The target is the flagellar protein FliL from Rhodospirillales.

Target sequence, possibly a single domain of the protein: MLAGALAALPLLLAGGAARAGGPYRPPQNHFRLQPFAIPVPARGPFGLATVELDIVLKADIWRDYTRSQQPRLQGLLLAENWNLAVGNDGKVGAETALLLKQRATEIARDVLGDIVTEVLIVSLVVT

Starting minibinder sequence: MSKLLKVDPKKVTLEDGSVIYAFIQMINDTLYAKFFDENRKYLGIVSMFDGEVIFPSKKLDEDQKRELLEVVEEKYEEFLEEL

Predicted structure:
């Protein structure tokens, strides 16, 4: 009885240990949403704030799932009745920004579940 | 400003004279439109990509809703042509 022996050696590619310092990279467990606009009715019927959010995930393996859910997440963020208070300087204060962050985190968790650690406000600009 | 964000808030006067503020934006390939009455109260939202339409307010009748959707469809085509 002859058992065929297969000697399959993977081809080793000798990769040089290149220690080129790469450019700064954001954390892999962050997912940056596309910027979007929130109405600011206190600034008139056309008042708006442009918002950029970062979703902090428990691990980078969840990035592709998050991307797949991005349209639904974006729709729910826009459907939310945001009541952004704008101070006399025409800007959103820290307390209002904290409420926005807290509510955006809740919405992200409603869509994505417990893989969301928090949502961070990258940018919030009233025009 | 993001090159993938287009915003066009506008005043819409319906055939019955009602004034609706439509907050229209396009994020990537998806248009969203949020509607408010003249007192700035939320009336509803539509998404053109997945066709979700939510009008929880009872202030709008079916003809008014149809008019608003026509405005949104026209703007969606305009944004697509600007690509």
């Amino acid at each position: 009885m002859l058992a065929g022996a297969l000697a399959a050696l993977p081809l080793l590619l000798a990769g040089g240990a290149a220690r080129a310092g790469g450019p700064y990279r954001p954390p892999q467990n962050h997912f940056r949403l596309q910027p979007f606009a929130i109405p600011v009715p206190a600034r008139g019927p056309f008042g708006l704030a442009t918002v950029e959010l970062d979703i902090v995930l428990k691990a980078d393996i969840w990035r592709d799932y998050t991307r797949s859910q991005q349209p639904r997440l974006q729709g729910l963020l826009l459907a939310e009745n945001w009541n952004l208070a704008v101070g006399n300087d025409g800007k959103v204060g820290a307390e209002t920004a904290l409420l926005l962050k807290q509510r955006a985190t809740e919405i992200a968790r409603d869509v994505l579940g417990d893989i969301v650690t928090e949502v961070l406000i990258v940018s919030l600009v009233v025009t | 400003m993001s090159k993938l964000l287009k915003v066009d808030p506008k005043k819409v006067t319906l055939e019955d004279g009602s004034v609706i503020y439509a907050f229209i934006q396009m994020i990537n390939d998806t248009l969203y439109a949020k509607f408010f009455d003249e007192n700035r109260k939320y009336l509803g939202i539509v998404s053109m990509f997945d066709g979700e339409v939510i009008f929880p307010s009872k202030k709008l009748d079916e003809d008014q809703k149809r008019e608003l959707l026509e405005v949104v469809e026209e703007k969606y085509e305009e944004f697509l042509e600007e690509l």

Every structure and outcome here is a prediction, with no binding measurement behind it.

## Mutant 1: I27Y

The starting design is the first parent. Its I27, on strand 2, rests against target Q34, F36 and Q74. How does tyrosine fare in its place?

The mutant comes out far behind in the prediction, so the parent stays. The model cannot place it reliably on the target, which leaves no contacts to explain why tyrosine does poorly in this parent.

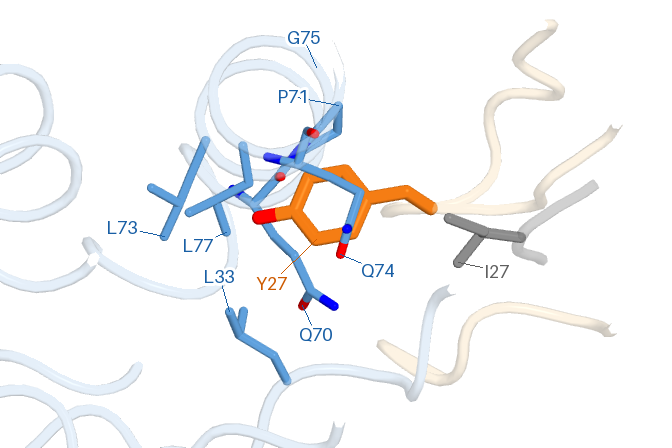
I27Y is laid onto the parent's pose, with the old side chain gray, the new one orange and target residues, including Q70, P71 and Q74, blue. Only one of the repeated predictions is pictured each time, with dashes for its possible hydrogen bonds; a bond that most other predictions lack is treated as absent in the text.

## Mutant 2: N28K, K34Y and Y42R

Binder K34, on strand 3, hydrogen-bonds to the backbone of target L78 and E80 and leans on A79. In the binder's loops, N28 meets target Q34 and Y42 grazes target A79. What follows from N28K, K34Y and Y42R together?

The prediction puts this mutant behind, and it is dropped. Its position on the target is uncertain. Losing lysine's amino group, a good donor to backbone carbonyls, may matter, but the changes cannot be separated.

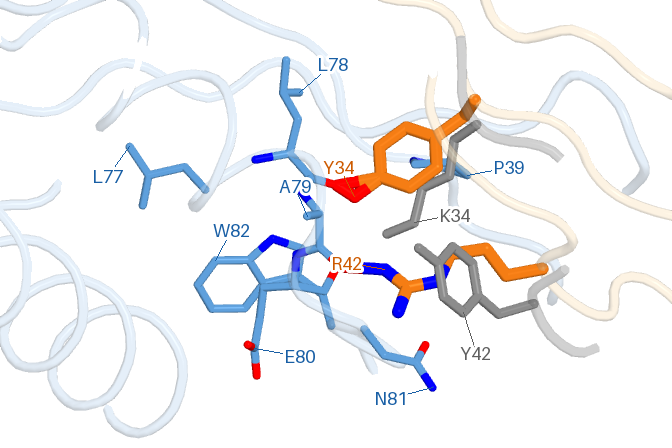
K34Y and Y42R are shown near target L78, A79, E80 and N81.

## Mutant 3: I27W

Binder I27 offers a branched aliphatic side chain to target Q34, F36 and Q74. What happens when it becomes tryptophan?

This mutant lands far behind the parent and is set aside. No dependable bound arrangement emerges. The double ring may be hard to accommodate here, though there are no contacts to confirm that.

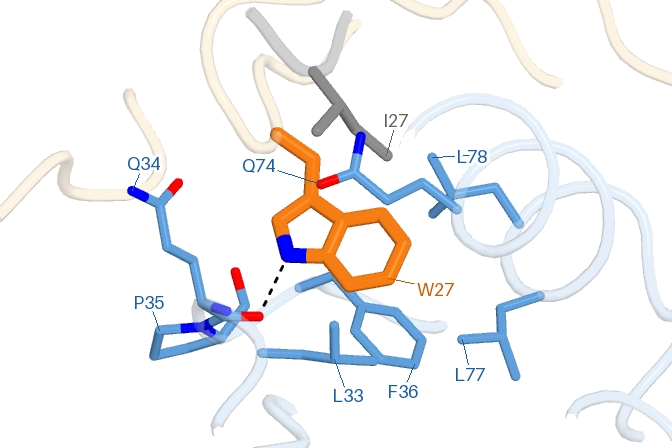
I27W appears beside target Q34, F36, Q74 and L78.

## Mutant 4: L5I and P9V

Binder loop residue L5 lies against target P35 and F36, while P9, on strand 1, meets target F46. Where do L5I and P9V leave the design?

It comes out ahead in the prediction and becomes the parent. I5 touches target P35 and T50, and V9 only brushes target F46. Elsewhere, binder V7 reaches target L48, binder F36 reaches target F46, and binder R40 gains a hydrogen bond to the backbone of target P45. Binder Y32 loses its bond to the backbone of target P71 and its contact with Q74.

Both new residues are beta-branched and favor an extended chain, so they may help this edge of the binder settle against the target's strands. Neither can be credited alone.

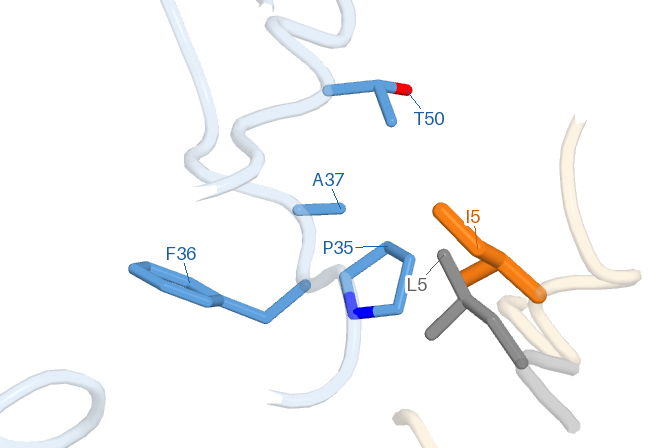
L5I is shown with target P35, F36, A37 and T50.

## Mutant 5: K3R and Q25A

Binder K3, in a loop, skims target Q34. On strand 2, Q25 hydrogen-bonds to the backbone of target A37 and sits against both A37 and L78. How does a mutant with K3R and Q25A compare?

It falls far behind, with no trustworthy placement on the target, and the parent stands. Alanine has neither glutamine's reach nor its hydrogen-bonding amide, so Q25A is the likelier cause, although it is not tested alone.

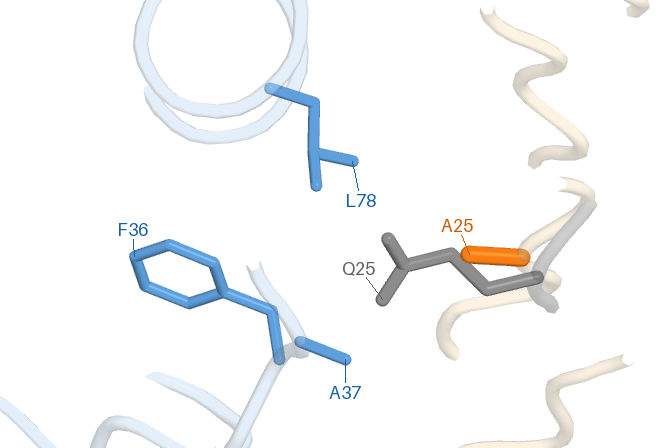
Q25A is laid onto the parent's pose near target F36, A37 and L78.

## Mutant 6: N28P and R40Q

Binder N28 now lightly touches target Q34 and Q70. In another loop, R40 hydrogen-bonds to the backbone of target G44 and P45 and lies along P45 and F46. What do N28P and R40Q bring?

The pair comes out behind in the prediction and is not kept. P28 rests on target Q34, and Q40 on target P41 without arginine's hydrogen bonds. Binder I27 loses target Q74, binder F36 loses target F46, and binder Y42 loses a bond to the backbone of target A79. Proline may constrain the loop beside I27, but either change could be responsible.

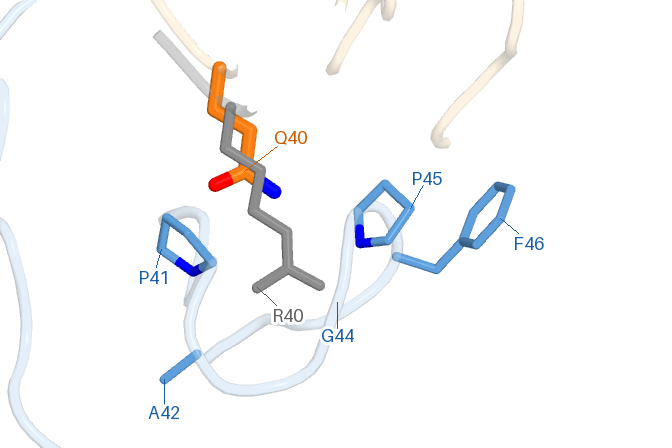
R40Q appears next to target P41, G44, P45 and F46.

## Mutant 7: K3E, I27L and K34H

Binder K3 grazes target Q34, and binder I27 meets target Q34, F36 and Q74. Binder K34 bonds to the backbone of target L78 and E80 while leaning on L78. What is the effect of combining K3E, I27L and K34H?

The mutant finishes behind the parent, which is retained. The modelled complex is too uncertain to show contacts. Histidine may be too short to reproduce lysine's hydrogen bonds, though the other changes may contribute.

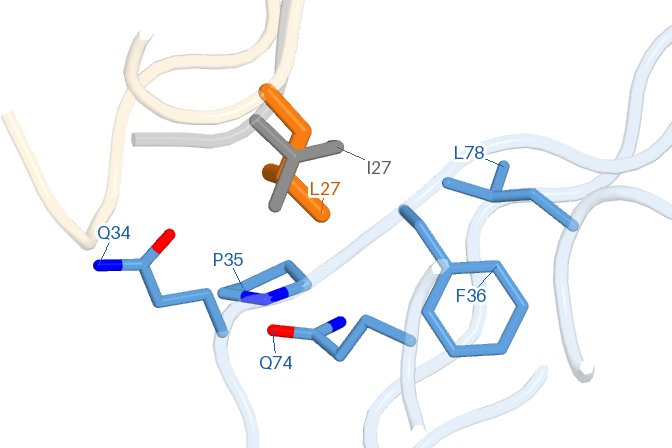
I27L is shown among target Q34, F36, Q74 and L78.

## Mutant 8: I27Y

In the parent carrying I5 and V9, binder I27 still rests against target Q34, F36 and Q74. How does tyrosine fare in its place?

Here the prediction puts I27Y ahead, and it is carried forward. Y27 keeps target Q34 and Q74 and trades F36 for P71. Binder K34 no longer leans on target L78, and binder Y42 loses its bond to the backbone of target A79.

The aromatic ring plausibly gives the helix around target P71 a broad face to lie against. The same change falls far behind in mutant 1, so its value depends on the parent. L5I and P9V may seat the binder in a way that admits the ring.

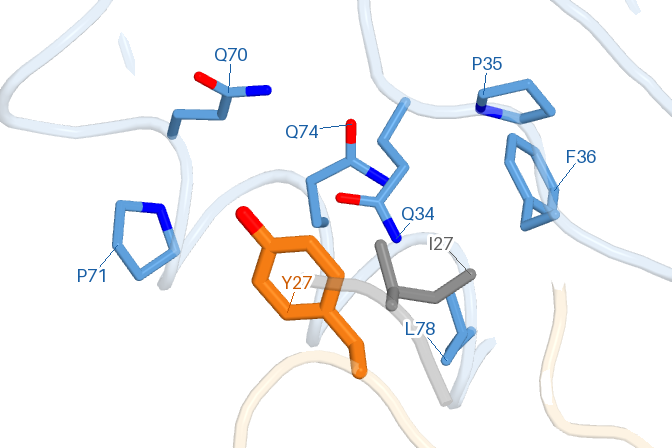
I27Y appears with target Q34, F36, P71 and Q74.

## Mutant 9: L4P, R40H and S47T

Binder R40 touches target P41 and F46 and bonds to the backbone of G44 and P45. Binder L4, in a loop, and S47, on strand 4, make no lasting target contact. What comes of L4P, R40H and S47T?

This mutant comes out ahead and takes over as parent. H40 rests on target P41, while P4 and T47 still lack a steady partner. Target F46 gains contact with binder V9 and loses it with binder F36.

Arginine's hydrogen bonds thus appear dispensable. Histidine's flat ring may suit the target proline, but Q40 also touches it in mutant 6, so that contact alone does not explain the gain. The other changes could act through the binder's shape.

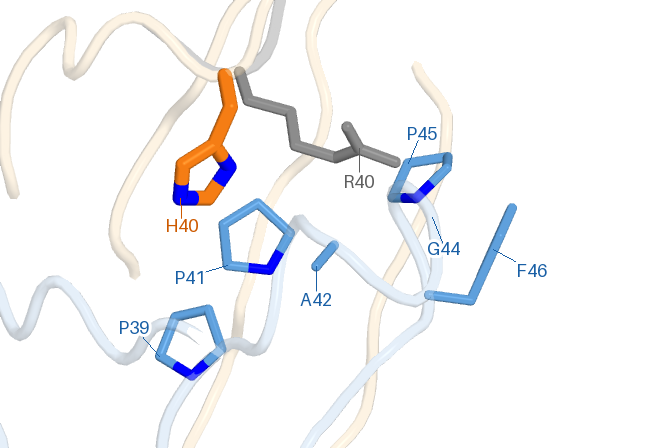
R40H is shown near target P39, P41, P45 and F46.

## Mutant 10: E67Q and L83Q

Neither binder E67, in helix 1, nor L83, at the chain's end, consistently touches the target. What happens when both become glutamine?

The design moves ahead in the prediction, and both changes join the parent. Neither glutamine engages the target, so contacts do not explain the result. One change removes a negative charge and the other a hydrophobic side chain, which might help indirectly.

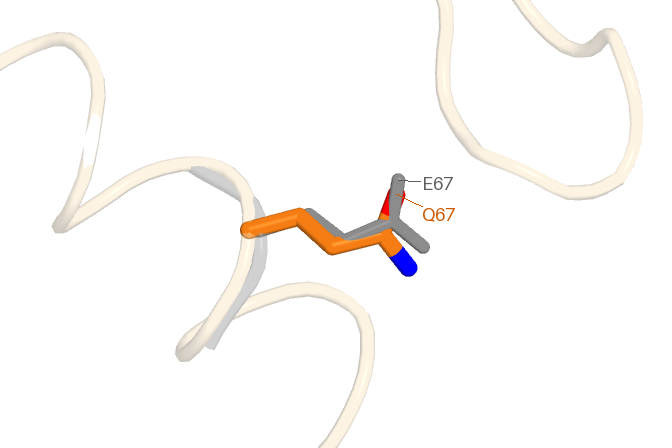
E67Q is shown with no target residue close enough to draw.

## Mutant 11: I5N

Binder I5 now nestles against target P35, F36 and T50. How does asparagine, similar in size but polar, compare?

Asparagine comes out behind, so isoleucine stays. N5 hydrogen-bonds to target Q34 and the backbone of P35, but isoleucine's packing is gone and binder V7 loses target L48. The new bonds probably fail to repay the loss of nonpolar contact, since an amide must give up bonds to water to form them.

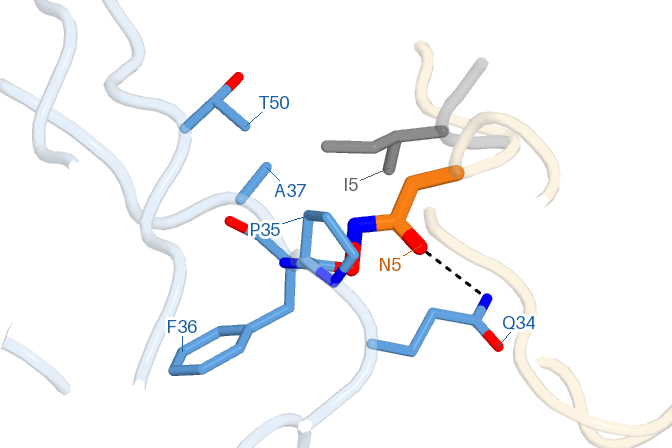
I5N appears beside target Q34, P35, F36 and T50.

## Mutant 12: Y42S

Binder loop residue Y42 lies against target N81 in this parent. What does serine do there?

It leaves the mutant far behind in the prediction, and tyrosine is kept. S42 scarcely reaches target N81. Serine retains a hydroxyl but lacks the ring, suggesting that tyrosine's size matters, whether for covering the target loop or for supporting the binder's own.

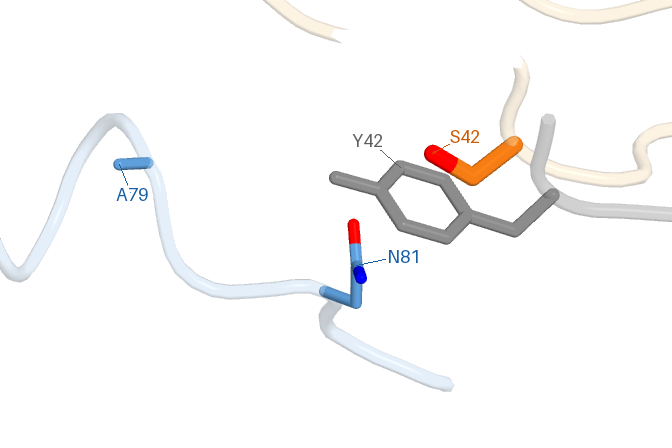
Y42S is shown with target A79 and N81.

## Mutant 13: Y21L and Y27A

On binder strand 2, Y21 covers target P45 and F46, and Y27 covers target Q34, P71 and Q74. Where do Y21L and Y27A place the mutant?

They put it far behind, and the parent is unchanged. L21 holds target P45 but loses F46, while A27 only skims target Q34, Q74 and L78. The smaller side chains probably bury less surface in both patches, though each change's share is unknown.

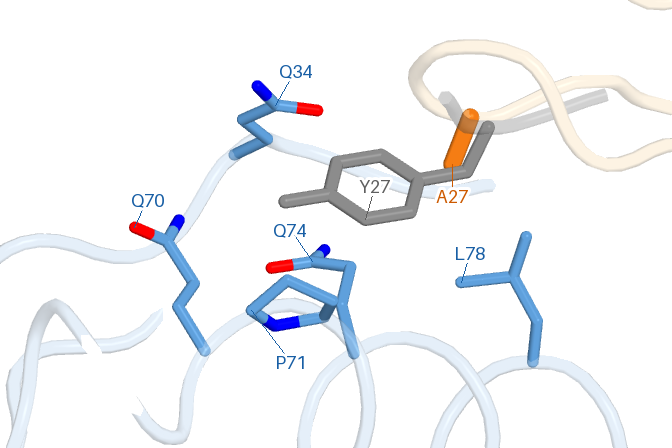
Y27A appears near target Q34, P71, Q74 and L78.

## Mutant 14: F23A and I45V

Binder F23, on strand 2, fits against target A37, I38, P39 and L48. Binder I45, on strand 4, meets target A79. How do F23A and I45V turn out?

Together they come out far behind in the prediction and are discarded. A23 keeps only target P39, and V45 hardly reaches target A79. Binder V9 picks up target L48 and binder K34 picks up target A79, without making up the difference. Removing the ring from a hydrophobic patch is the likeliest cost, but I45V may add to it.

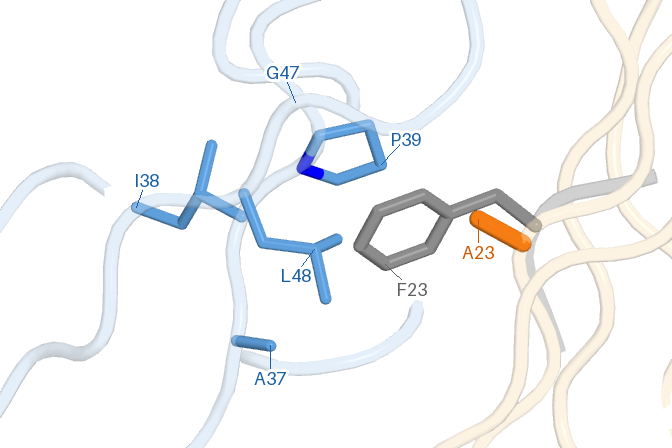
F23A is shown facing target A37, I38, P39 and L48.

## Mutant 15: V7N, M26I and I45N

Binder V7, on strand 1, contacts target A37 and L48. Binder M26, on strand 2, grazes target L78, and binder I45 rests on target A79. What results from V7N, M26I and I45N?

The mutant trails far behind the parent and goes no further. The model finds no reliable way to seat it. Both asparagines put polar amides where nonpolar side chains meet, a plausible penalty, although no single change is isolated.

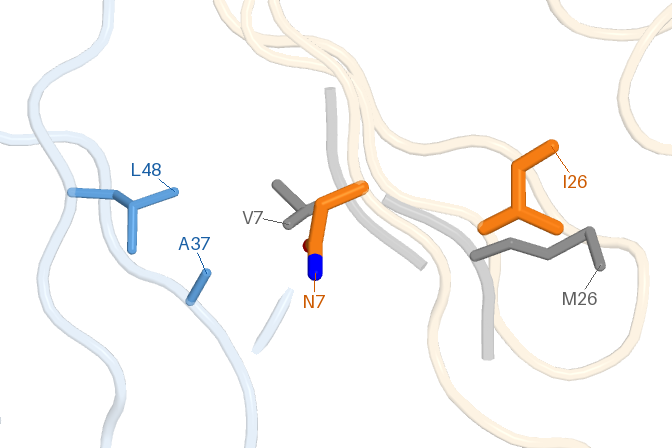
V7N and M26I are shown with target A37 and L48.

## Mutant 16: K11E, Y32K and K34I

Binder K11, on strand 1, brushes target F46. On strand 3, Y32 lies over target G75 and L78, and binder K34 bonds to the backbone of target L78 and E80. How does the design respond to K11E, Y32K and K34I?

It drops far behind in the prediction, so the parent remains. The binder shifts on the target, with E11 against target F46 and both K32 and I34 against target L78. Binder Y27 and Y42 gain target P35 and A79 respectively, while binder I5, V7 and Y21 lose target T50, A37 and F46 respectively.

Isoleucine's side chain cannot make lysine's hydrogen bonds, and Y32K takes a flat ring off the target helix. Either loss could contribute to the shift.

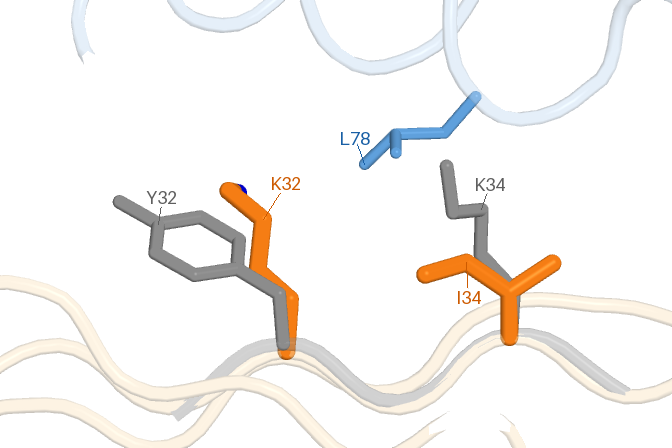
K34I and Y32K appear near target L78, with the parent laid onto the new pose.

## Mutant 17: M1I and F23I

Binder M1 has no steady partner on the target, whereas F23 meets target A37, I38, P39 and L48. What happens when both become isoleucine?

The prediction places the mutant far behind, and neither change is kept. I1 makes no lasting contact, and I23 retains target P39 and L48 but loses A37 and I38. Binder V9 gains target L48, while binder I5 loses target T50. Together with mutant 14, this suggests that position 23 needs a ring's breadth as well as hydrophobicity, though neither mutant changes it alone.

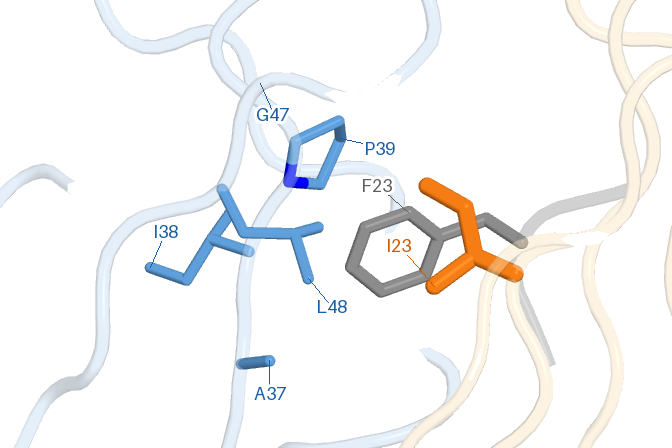
F23I is shown against target A37, I38, P39 and L48.

## The resulting design

Mutant 10 is the best overall and comes out far ahead of the start, with a confidently predicted interface. It carries L4P, L5I, P9V, I27Y, R40H, S47T, E67Q and L83Q.

Its sequence: MSKPIKVDVKKVTLEDGSVIYAFIQMYNDTLYAKFFDENHKYLGIVTMFDGEVIFPSKKLDEDQKRQLLEVVEEKYEEFLEEQ

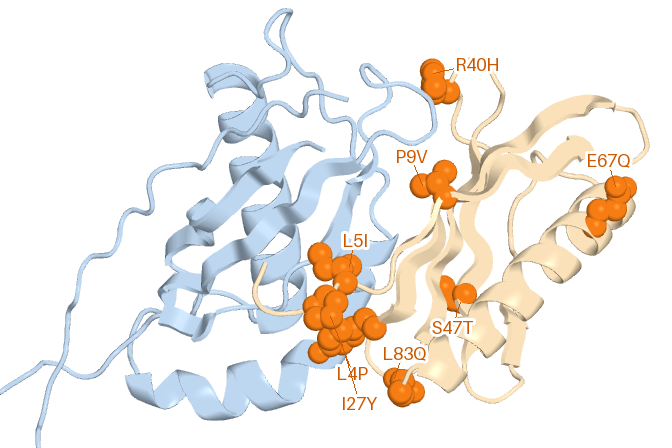
The whole final complex shows the target in pale blue and the binder in pale orange, with side chains that differ from the start as orange spheres.

## What FliL wants from a binder

The predictions favor broad nonpolar cover over the target's strands and neighboring loops. Aromatic binder F23 spans target A37, I38, P39 and L48. Beside it, branched binder I5, V7 and V9 run from target P35 to F46. The rings of binder Y21, F36 and H40 cover target P45 and F46, P39, and P41 respectively.

Along the target helix and the loop after it, the favored design uses tyrosines: binder Y27 at target P71 and Q74, binder Y32 at target G75 and L78, and binder Y42 at target N81. Single changes support Y42 and Y27, the latter only once I5 and V9 are present. Binder I45 adds nonpolar contact with target A79.

The polar contacts that persist reach the target's backbone, from binder Q25 to target A37 and from binder K34 to target L78 and E80. Long hydrogen-bonding side chains appear preferred at both positions, though the evidence comes from combined changes.

For stronger predicted binding, avoid shrinking the interface aromatics, putting polar residues on the nonpolar patches, or removing the backbone hydrogen bonds made by Q25 and K34.